The target is a thioredoxin-dependent peroxiredoxin from Sphingobium, or possibly one domain of it.

Target sequence: MAESLRGLLGELHEERLRTWPPEDLELNIRQRRELVEAFDPSKIKSVGEQLDNFEFVDVKGGRFTLDDVAKGGAAVLIVFRWATCPSCNVALPYYQRNLWPQLREMGVPLVAISQQVPEKLIEIQTSHGLEFTVASDPGNRFSNDLGITFSSNKDVHTWLAVKEFDLPGILGSNSTDLPQTTALVIDQARTIRFIDVQPDWLIRTEAEPIVDSVKALIAGVLA

Starting nanobody (VHH): QVKLEESGGGLVQAGGSLRLSCAASERTARLITMAWFRQAPGAEREFVAVIRGIGGSTYYADSVKGRFTISRDNAKVTVYLQMNNLKREDTAVYFCAVTYAFSSSEDEEGYDYWGQGTQVTVSS

Modelled complex:
């Protein structure tokens, strides 16, 4: 039986139901609910829109652009939160097992993108032995243009300080803007062919819809 | 699990030329960045040259710039190192290395898969 990302993140949530202090759990659930309730799809770039040629910083060093990634006809981009995020540490290994092998077979690059500075971000790649590219989106430039960022509220910042959770230090940024987790397929012209934005960070895009979109794009190019 | 097979090493006179090859088991050349490193007896392994999977751009260590050329056959997923005007200090075991990253790292840690190496010996 193929595993599902929803199932894996569901297991993470179930563990928190059993083990977290009620205060922490209530805040987590409320934040995710508020993001879902506030989600406005009209702010997100749509299938058919062309992206600018944004530049990213590879955690292993060097810079590259969307044109570099999409040169062969298609590319898959996964926007995630940061290297120590528990749900990201579930999702990226899931993509290593269930997404990357299929993309590799089709010759399609996979890039996981976070606002976190490269020197901290590399830890998620090394800790899980991720073969696909992990890269930094400096200043959230790409995520902001895509329309997927949200501003954390003051109550969350206060709670993080009480819990001694230094999000600005973790990210390497003082910005209060965070990206919503997103799966994206672009073609050679940087045109969006698939986009799925998940405002609840415990719900993320399954591998199968991404693979299906890539296959459809490649079939259209070859036909 | 990219497998790498280097070939083309051997004994050559100073001032001569040699061409190294490294075939990768990966099916799509543009997914991988391919590099050459070398290790002289008693020394640490050092960067020689890299060709990026995306764009095919190249970068060289200063010690070999102008004498060595890295190139790639995309259909065979094979990287080459053309070494001209060889000097005694070029004597080393040459290693092919690859990564799925789009980086052109000069550090060994930037590469995930390594060949067994091929010996190049430059005689006076």
């Amino acid at each position: 039986m193929a595993e599902s990302l929803r199932g894996l993140l569901g297991e993470l949530h179930e563990e928190r139901l059993r083990t977290w202090p009620p205060e922490d759990l209530e805040l987590n659930i409320r934040q995710r609910r508020e993001l879902v309730e506030a989600f406005d799809p009209s702010k997100i770039k749509s299938v058919g829109e062309q992206l600018d040629n944004f530049e990213f910083v590879d955690v292993k060093g060097g810079r590259f652009t969307l044109d570099d990634v999409a040169k062969g006809g298609a590319a898959v981009l996964i926007v995630f939160r940061w290297a120590t995020c528990p749900s990201c540490n579930v999702a990226l290994p899931y993509y290593q097992r269930n997404l990357w092998p299929q993309l590799r077979e089709m010759g399609v690059p996979l890039v996981a993108i976070s606002q976190q500075v490269p020197e901290k971000l590399i830890e998620i790649q090394t800790s899980h032995g991720l073969e696909f590219t992990v890269a930094s989106d400096p200043g959230n430039r790409f995520s902001n243009d895509l329309g997927i960022t949200f501003s954390s509220n003051k109550d969350v910042h206060t709670w993080l300080a009480v819990k001694e959770f230094d999000l600005p230090g973790i990210l390497g940024s003082n910005s209060t803007d965070l990206p919503q987790t997103t799966a994206l397929v672009i073609d050679q012209a940087r045109t969006i062919r698939f986009i799925d934005v998940q405002p609840d960070w415990l719900i993320r895009t399954e591998a199968e819809p991404i693979v299906d979109s890539v296959k459809a794009l490649i079939a259209g190019v070859l036909a | 699990q990219v497998k790498l097979e280097e070939s083309g090493g051997g004994l050559v006179q100073a001032g001569g030329s040699l061409r190294l090859s490294c075939a990768a088991s990966e099916r799509t050349a543009r997914l991988i960045t391919m590099a050459w490193f070398r290790q002289a007896p008693g020394a640490e392994r050092e960067f020689v040259a890299v060709i990026r999977g995306i764009g095919g751009s190249t970068y060289y260590a200063d010690s070999v710039k102008g004498r060595f050329t890295i190139s790639r056959d995309n259909a065979k997923v094979t990287v080459y190192l053309q070494m001209n005007n060889l000097k005694r200090e070029d004597t080393a075991v040459y290693f092919c290395a690859v990564t799925y990253a789009f980086s052109s790292s000069e550090d060994e840690e930037g590469y995930d898969y390594w060949g067994q190496g091929t010996q190049v010996t430059v005689s006076s």

The site spans target strands (D58, G61 to F64, T133), helices (D68, V69, K71, W100, R104, E105) and loops (K60, G107 to P109, E131). Numbering is sequential along each chain, with no antibody scheme. All structures and outcomes here are computed predictions, and real binding may differ. Each variant carries mutations in the nanobody and is compared with the parent, the best design so far.

Problem. In CDR1, E26 grazes target R104. In CDR3, Y100 packs against target W100, R104 and E131, and its backbone hydrogen-bonds to T133. Is predicted binding impaired by E26Y and Y100T?

Solution. Yes, severely, and no reliable pose emerges. Threonine is probably too short to replace the tyrosine ring, though E26Y may contribute.

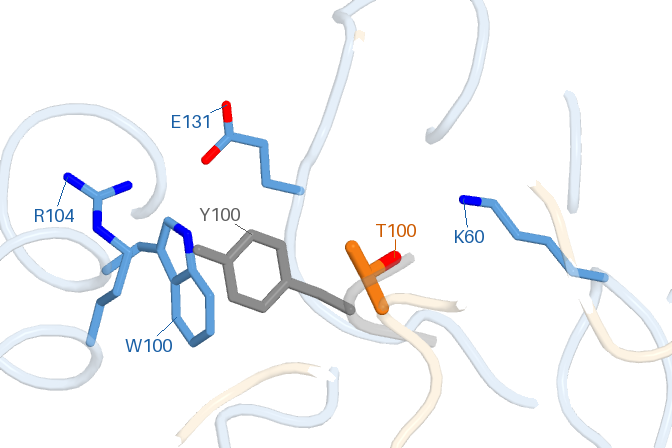
Y100T near target K60, W100, R104 and E131, with the old side chain gray, the new orange and the target blue. These views use one predicted model apiece and draw its polar contacts as dashes; the discussion ignores those that don't recur across predictions.

Problem. In CDR3, S103 rests against target D58 and G110 brushes K60. How would binding shift with S103Y and G110Q?

Solution. It would likely weaken greatly, with no dependable placement on the target. Either larger side chain might crowd the loop.

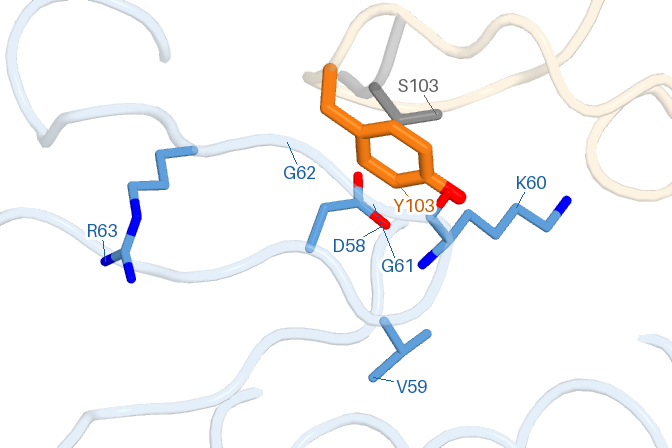
S103Y overlaid on the parent's pose, beside target D58 through R63.

Problem. In CDR3, A101 leans on target K60, while F102 packs against F64, V69, P109 and T133 and hydrogen-bonds through its backbone to D58. Determine whether predicted binding rises after A101S and F102I.

Solution. Yes, it rises sharply, and this variant becomes the parent. S101 hydrogen-bonds to target D58. I102 gives up P109, keeps the other contacts and adds a backbone hydrogen bond to T133. Its compact, branched shape may seat the loop better, though serine could share the credit.

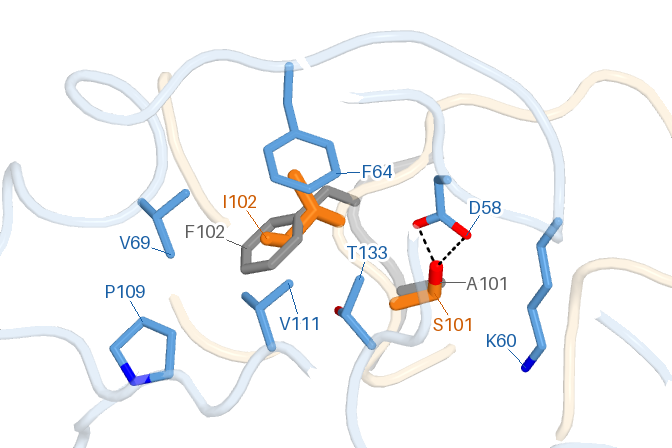
A101S and F102I among target D58, K60, F64, V69 and T133.

Problem. S103 now both touches target D58 and bonds to it through the backbone, while neighboring S104 skims G61. Is modelled binding impaired by S103G and S104D?

Solution. No, it is roughly preserved, and the parent stays. G103 keeps the backbone bond, while D104 finds no lasting partner. The nanobody gains a salt bridge from R52 to target D68 but loses its R30 contact with P109 and T99 bond to K60, changes that may offset each other.

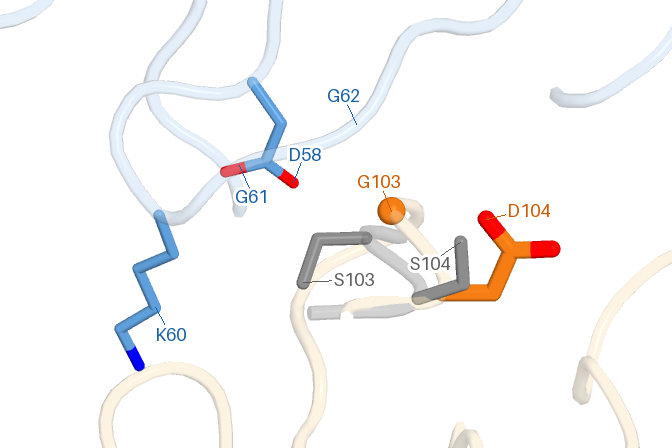
S103G and S104D beside target D58, K60, G61 and G62.

Problem. T28 in CDR1 lightly touches target G107, as G110 does K60. How would binding respond to T28D and G110F?

Solution. It would probably weaken. D28 only grazes the target, while F110 packs on target K60 and bonds to it through the backbone. Nanobody R52 and I54 gain contacts, but R30 leaves target G72 and P109, and I54 leaves D68. The rearrangement apparently costs more than it returns.

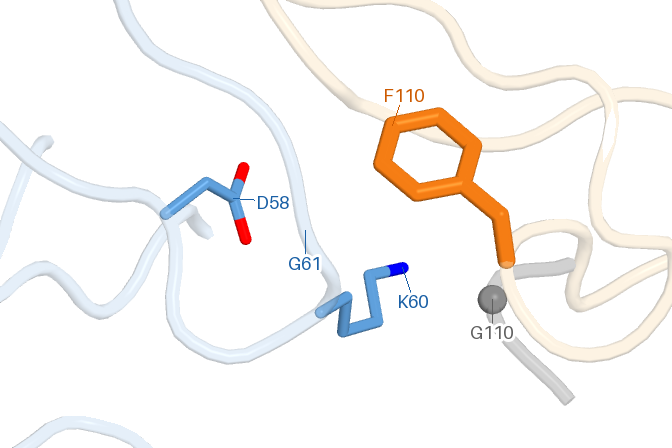
G110F near target D58, K60 and G61.

Problem. R30 in CDR1 packs on target G72 and P109 and bonds to the G107 backbone. S101 bonds to target D58, while S104 and S105 skim G61 and K60. Determine whether predicted binding rises after R30S, S101R, S104H and S105P.

Solution. No, it falls steeply, leaving no credible pose. Serine lacks arginine's reach, R101 may be repelled by target K60, and proline restricts the backbone. Any of these could be responsible.

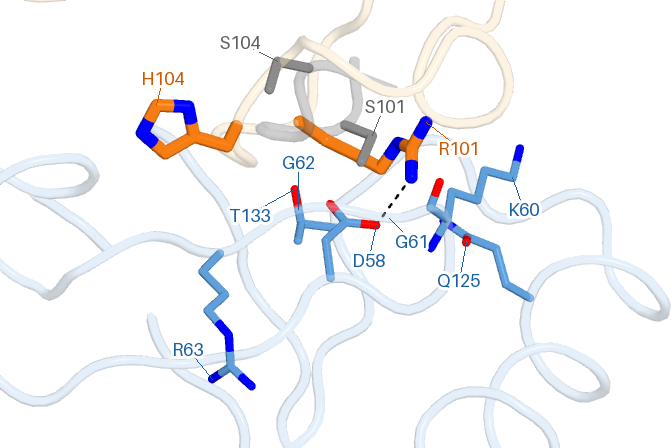
S101R and S104H near target D58, K60, G61, R63 and T133.

Problem. S104 makes only glancing contact with target G61. Is predicted binding impaired by S104D alone?

Solution. Yes, heavily. D104 has no stable contact, while nanobody R30 loses target P109 and I54 loses D68. These distant losses suggest a shifted pose. The same aspartate was tolerated alongside G103, so its effect seems to depend on its surroundings.

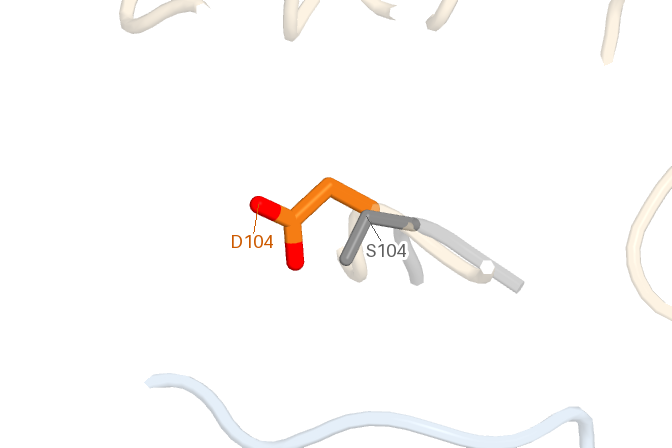
S104D, with no target residue close enough to draw.

Problem. S103 lies against and bonds to target D58, and D112 in CDR3 forms a salt bridge with K60. How would binding shift with S103Q and D112E?

Solution. It would likely be much weaker, and no convincing complex forms. Glutamine may crowd the target strand, or glutamate, despite keeping the charge, may be too long for the bridge.

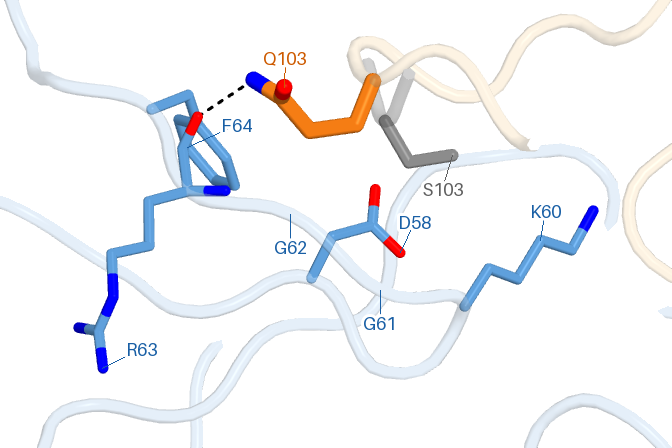
S103Q beside target D58 and K60 through F64.

Problem. S57 in CDR2 and Y111 in CDR3 have no regular partners, while S104 and G110 brush target G61 and K60. Determine whether modelled binding rises after S57D, S104D, G110A and Y111F.

Solution. Yes, it rises, giving a new parent. D57 forms a salt bridge with target K71, and D104 now hydrogen-bonds to the R63 backbone. A110 and F111 add no contacts, while nanobody R30, L31 and I54 shift their packing. The new polar links plausibly help, though no mutation can be credited alone.

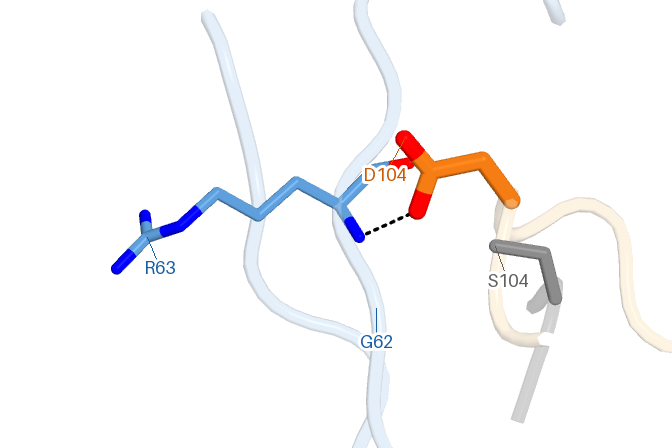
S104D beside target G62 and R63.

Problem. In this parent, S103 packs on target D58 and G62 and bonds to the G61 backbone. Is predicted binding impaired by S103G?

Solution. Not at all; it is enhanced, and the mutation is kept. The backbones of G103 and I102 gain hydrogen bonds to target D58, as does that of Y100 to T133, and L31 regains target R104. Removing the side chain probably lets CDR3 settle against the strands.

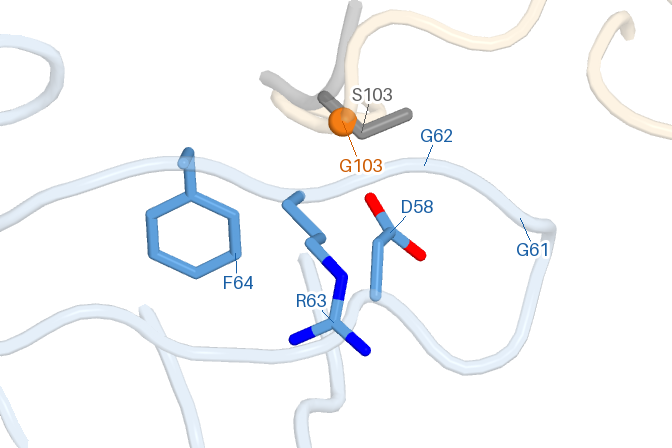
S103G beside target D58 and G61 through F64.

Problem. G55 in CDR2 grazes target K71, and D112 pairs with K60. How would binding change with G55R and D112F?

Solution. It would probably weaken markedly. R55 makes a salt bridge with target D68 and a backbone bond to K71, while F112 packs on K60 and E131. Leaving the lysine without its acidic partner may outweigh these gains, although losing glycine could also strain CDR2.

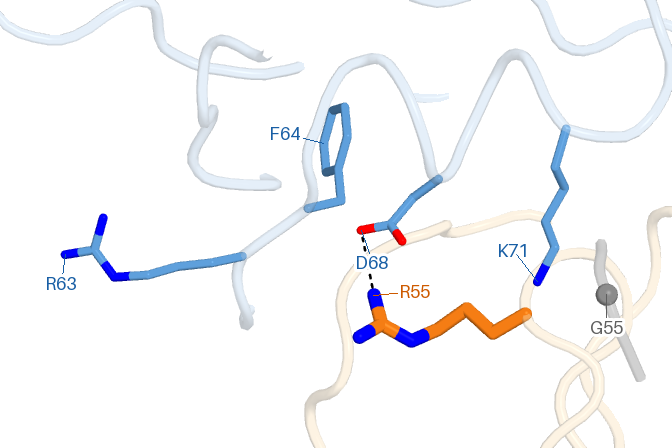
G55R near target R63, F64, D68 and K71.

Problem. E26 now forms a salt bridge with target R104, and the G103 backbone bonds to D58. Determine whether predicted binding rises after E26N and G103R.

Solution. No, it drops sharply. Neutral N26 loses the bridge. R103 packs on target D58, K60 and G61 with new hydrogen bonds, and S101 bonds to D58, but nanobody Y100, I102 and D104 each lose a bond. Arginine may pry the loop out of position, compounding the lost charge pair.

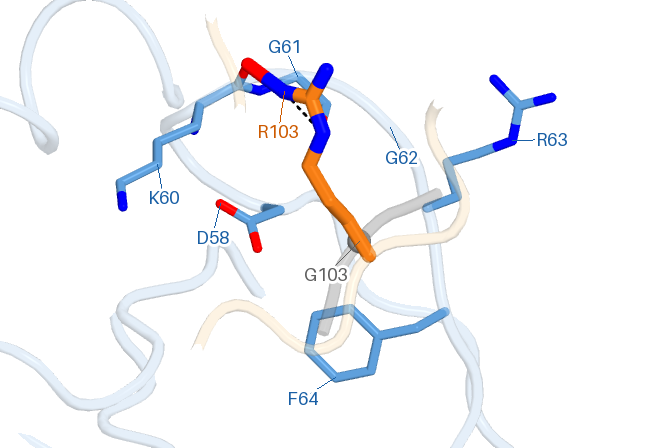
G103R beside target D58 and K60 through F64.

Problem. R30 contacts target M106 and G107, and L31 covers W100, R104 and G107 to P109. Y100 retains its original contacts, and G103 bonds to target D58. Is modelled binding impaired by R30K, L31F, Y100T and G103V?

Solution. Yes, badly, with no trustworthy pose. Losing the tyrosine ring and adding bulk at 103 echo earlier setbacks, but the CDR1 mutations may matter too.

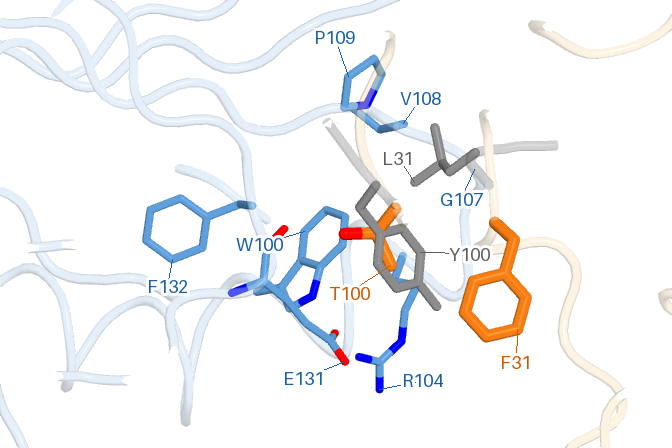
L31F and Y100T overlaid on the parent's pose, near target W100, R104, P109 and E131.

Problem. L31 spans target W100, R104 and G107 to P109, and S101 skims D58, K60 and T133. G103 bonds to target D58, while Y113 in CDR3 packs on and hydrogen-bonds to E131. How would binding shift with L31V, S101D, G103S and Y113L?

Solution. It would likely weaken greatly. The shorter V31 misses target W100 and R104, D101 puts negative charge beside D58, and L113 loses E131. S103 returns to target G61, while the Y100 and I102 backbone bonds disappear. Lost packing, repulsion and crowding probably all contribute.

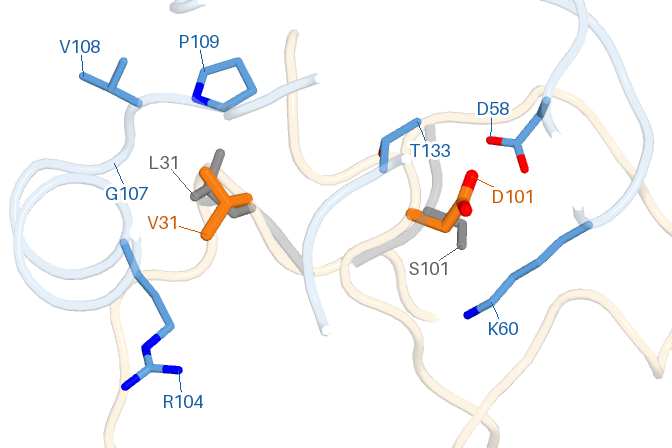
L31V and S101D near target D58, K60, R104 and P109.

Problem. Neither I32 in CDR1 nor E106 in CDR3 steadily touches the target. Determine whether predicted binding rises after I32L and E106V.

Solution. Yes, it rises, and both mutations are kept. Neither new residue engages the target, and L31 loses target R104, so the contacts do not explain the gain.

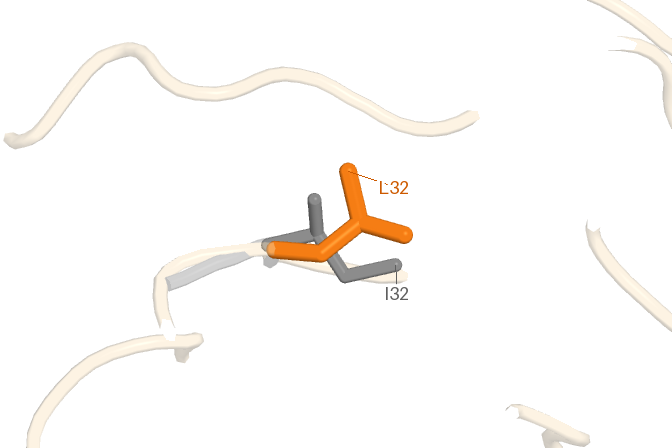
I32L, with no target residue close enough to draw.

This last variant is the best overall, with a confidently modelled interface and far better predicted binding than the start. It carries I32L, S57D, A101S, F102I, S103G, S104D, E106V, G110A and Y111F.

Final sequence: QVKLEESGGGLVQAGGSLRLSCAASERTARLLTMAWFRQAPGAEREFVAVIRGIGGDTYYADSVKGRFTISRDNAKVTVYLQMNNLKREDTAVYFCAVTYSIGDSVDEEAFDYWGQGTQVTVSS

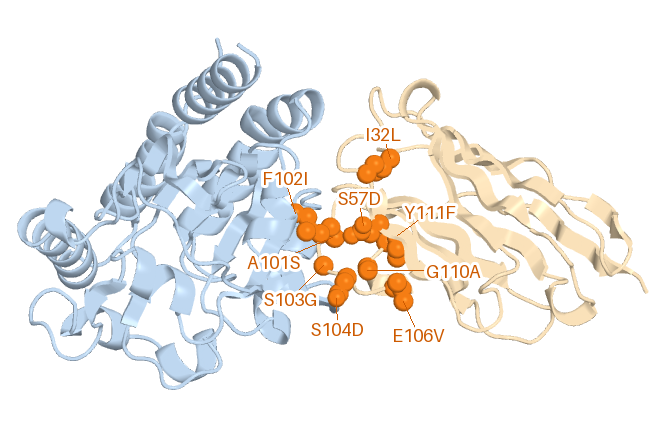
The final complex, target pale blue and nanobody pale orange, with side chains that differ from the start as orange spheres.

The predictions favor a CDR3 lying close to the target's strands, with hydrogen bonds to the target's D58, R63 and T133. That arrangement suits a small polar residue at nanobody position 101, a branched hydrophobic one at 102 against target F64 and V69, and glycine at 103. Aspartate at 104 works only in some settings. Tyrosine at 100 and leucine at 31 cover the surface around target W100, and tyrosine at 113 meets target E131.

Complementary charges surround this core: nanobody D112, D57, E26 and R27 pair with target K60, K71, R104 and E105, respectively. The predictions argue against bulk at 103, charge at 101, shortening 31 or 100, and trading away the acid at 112, although these lessons come from combined mutations.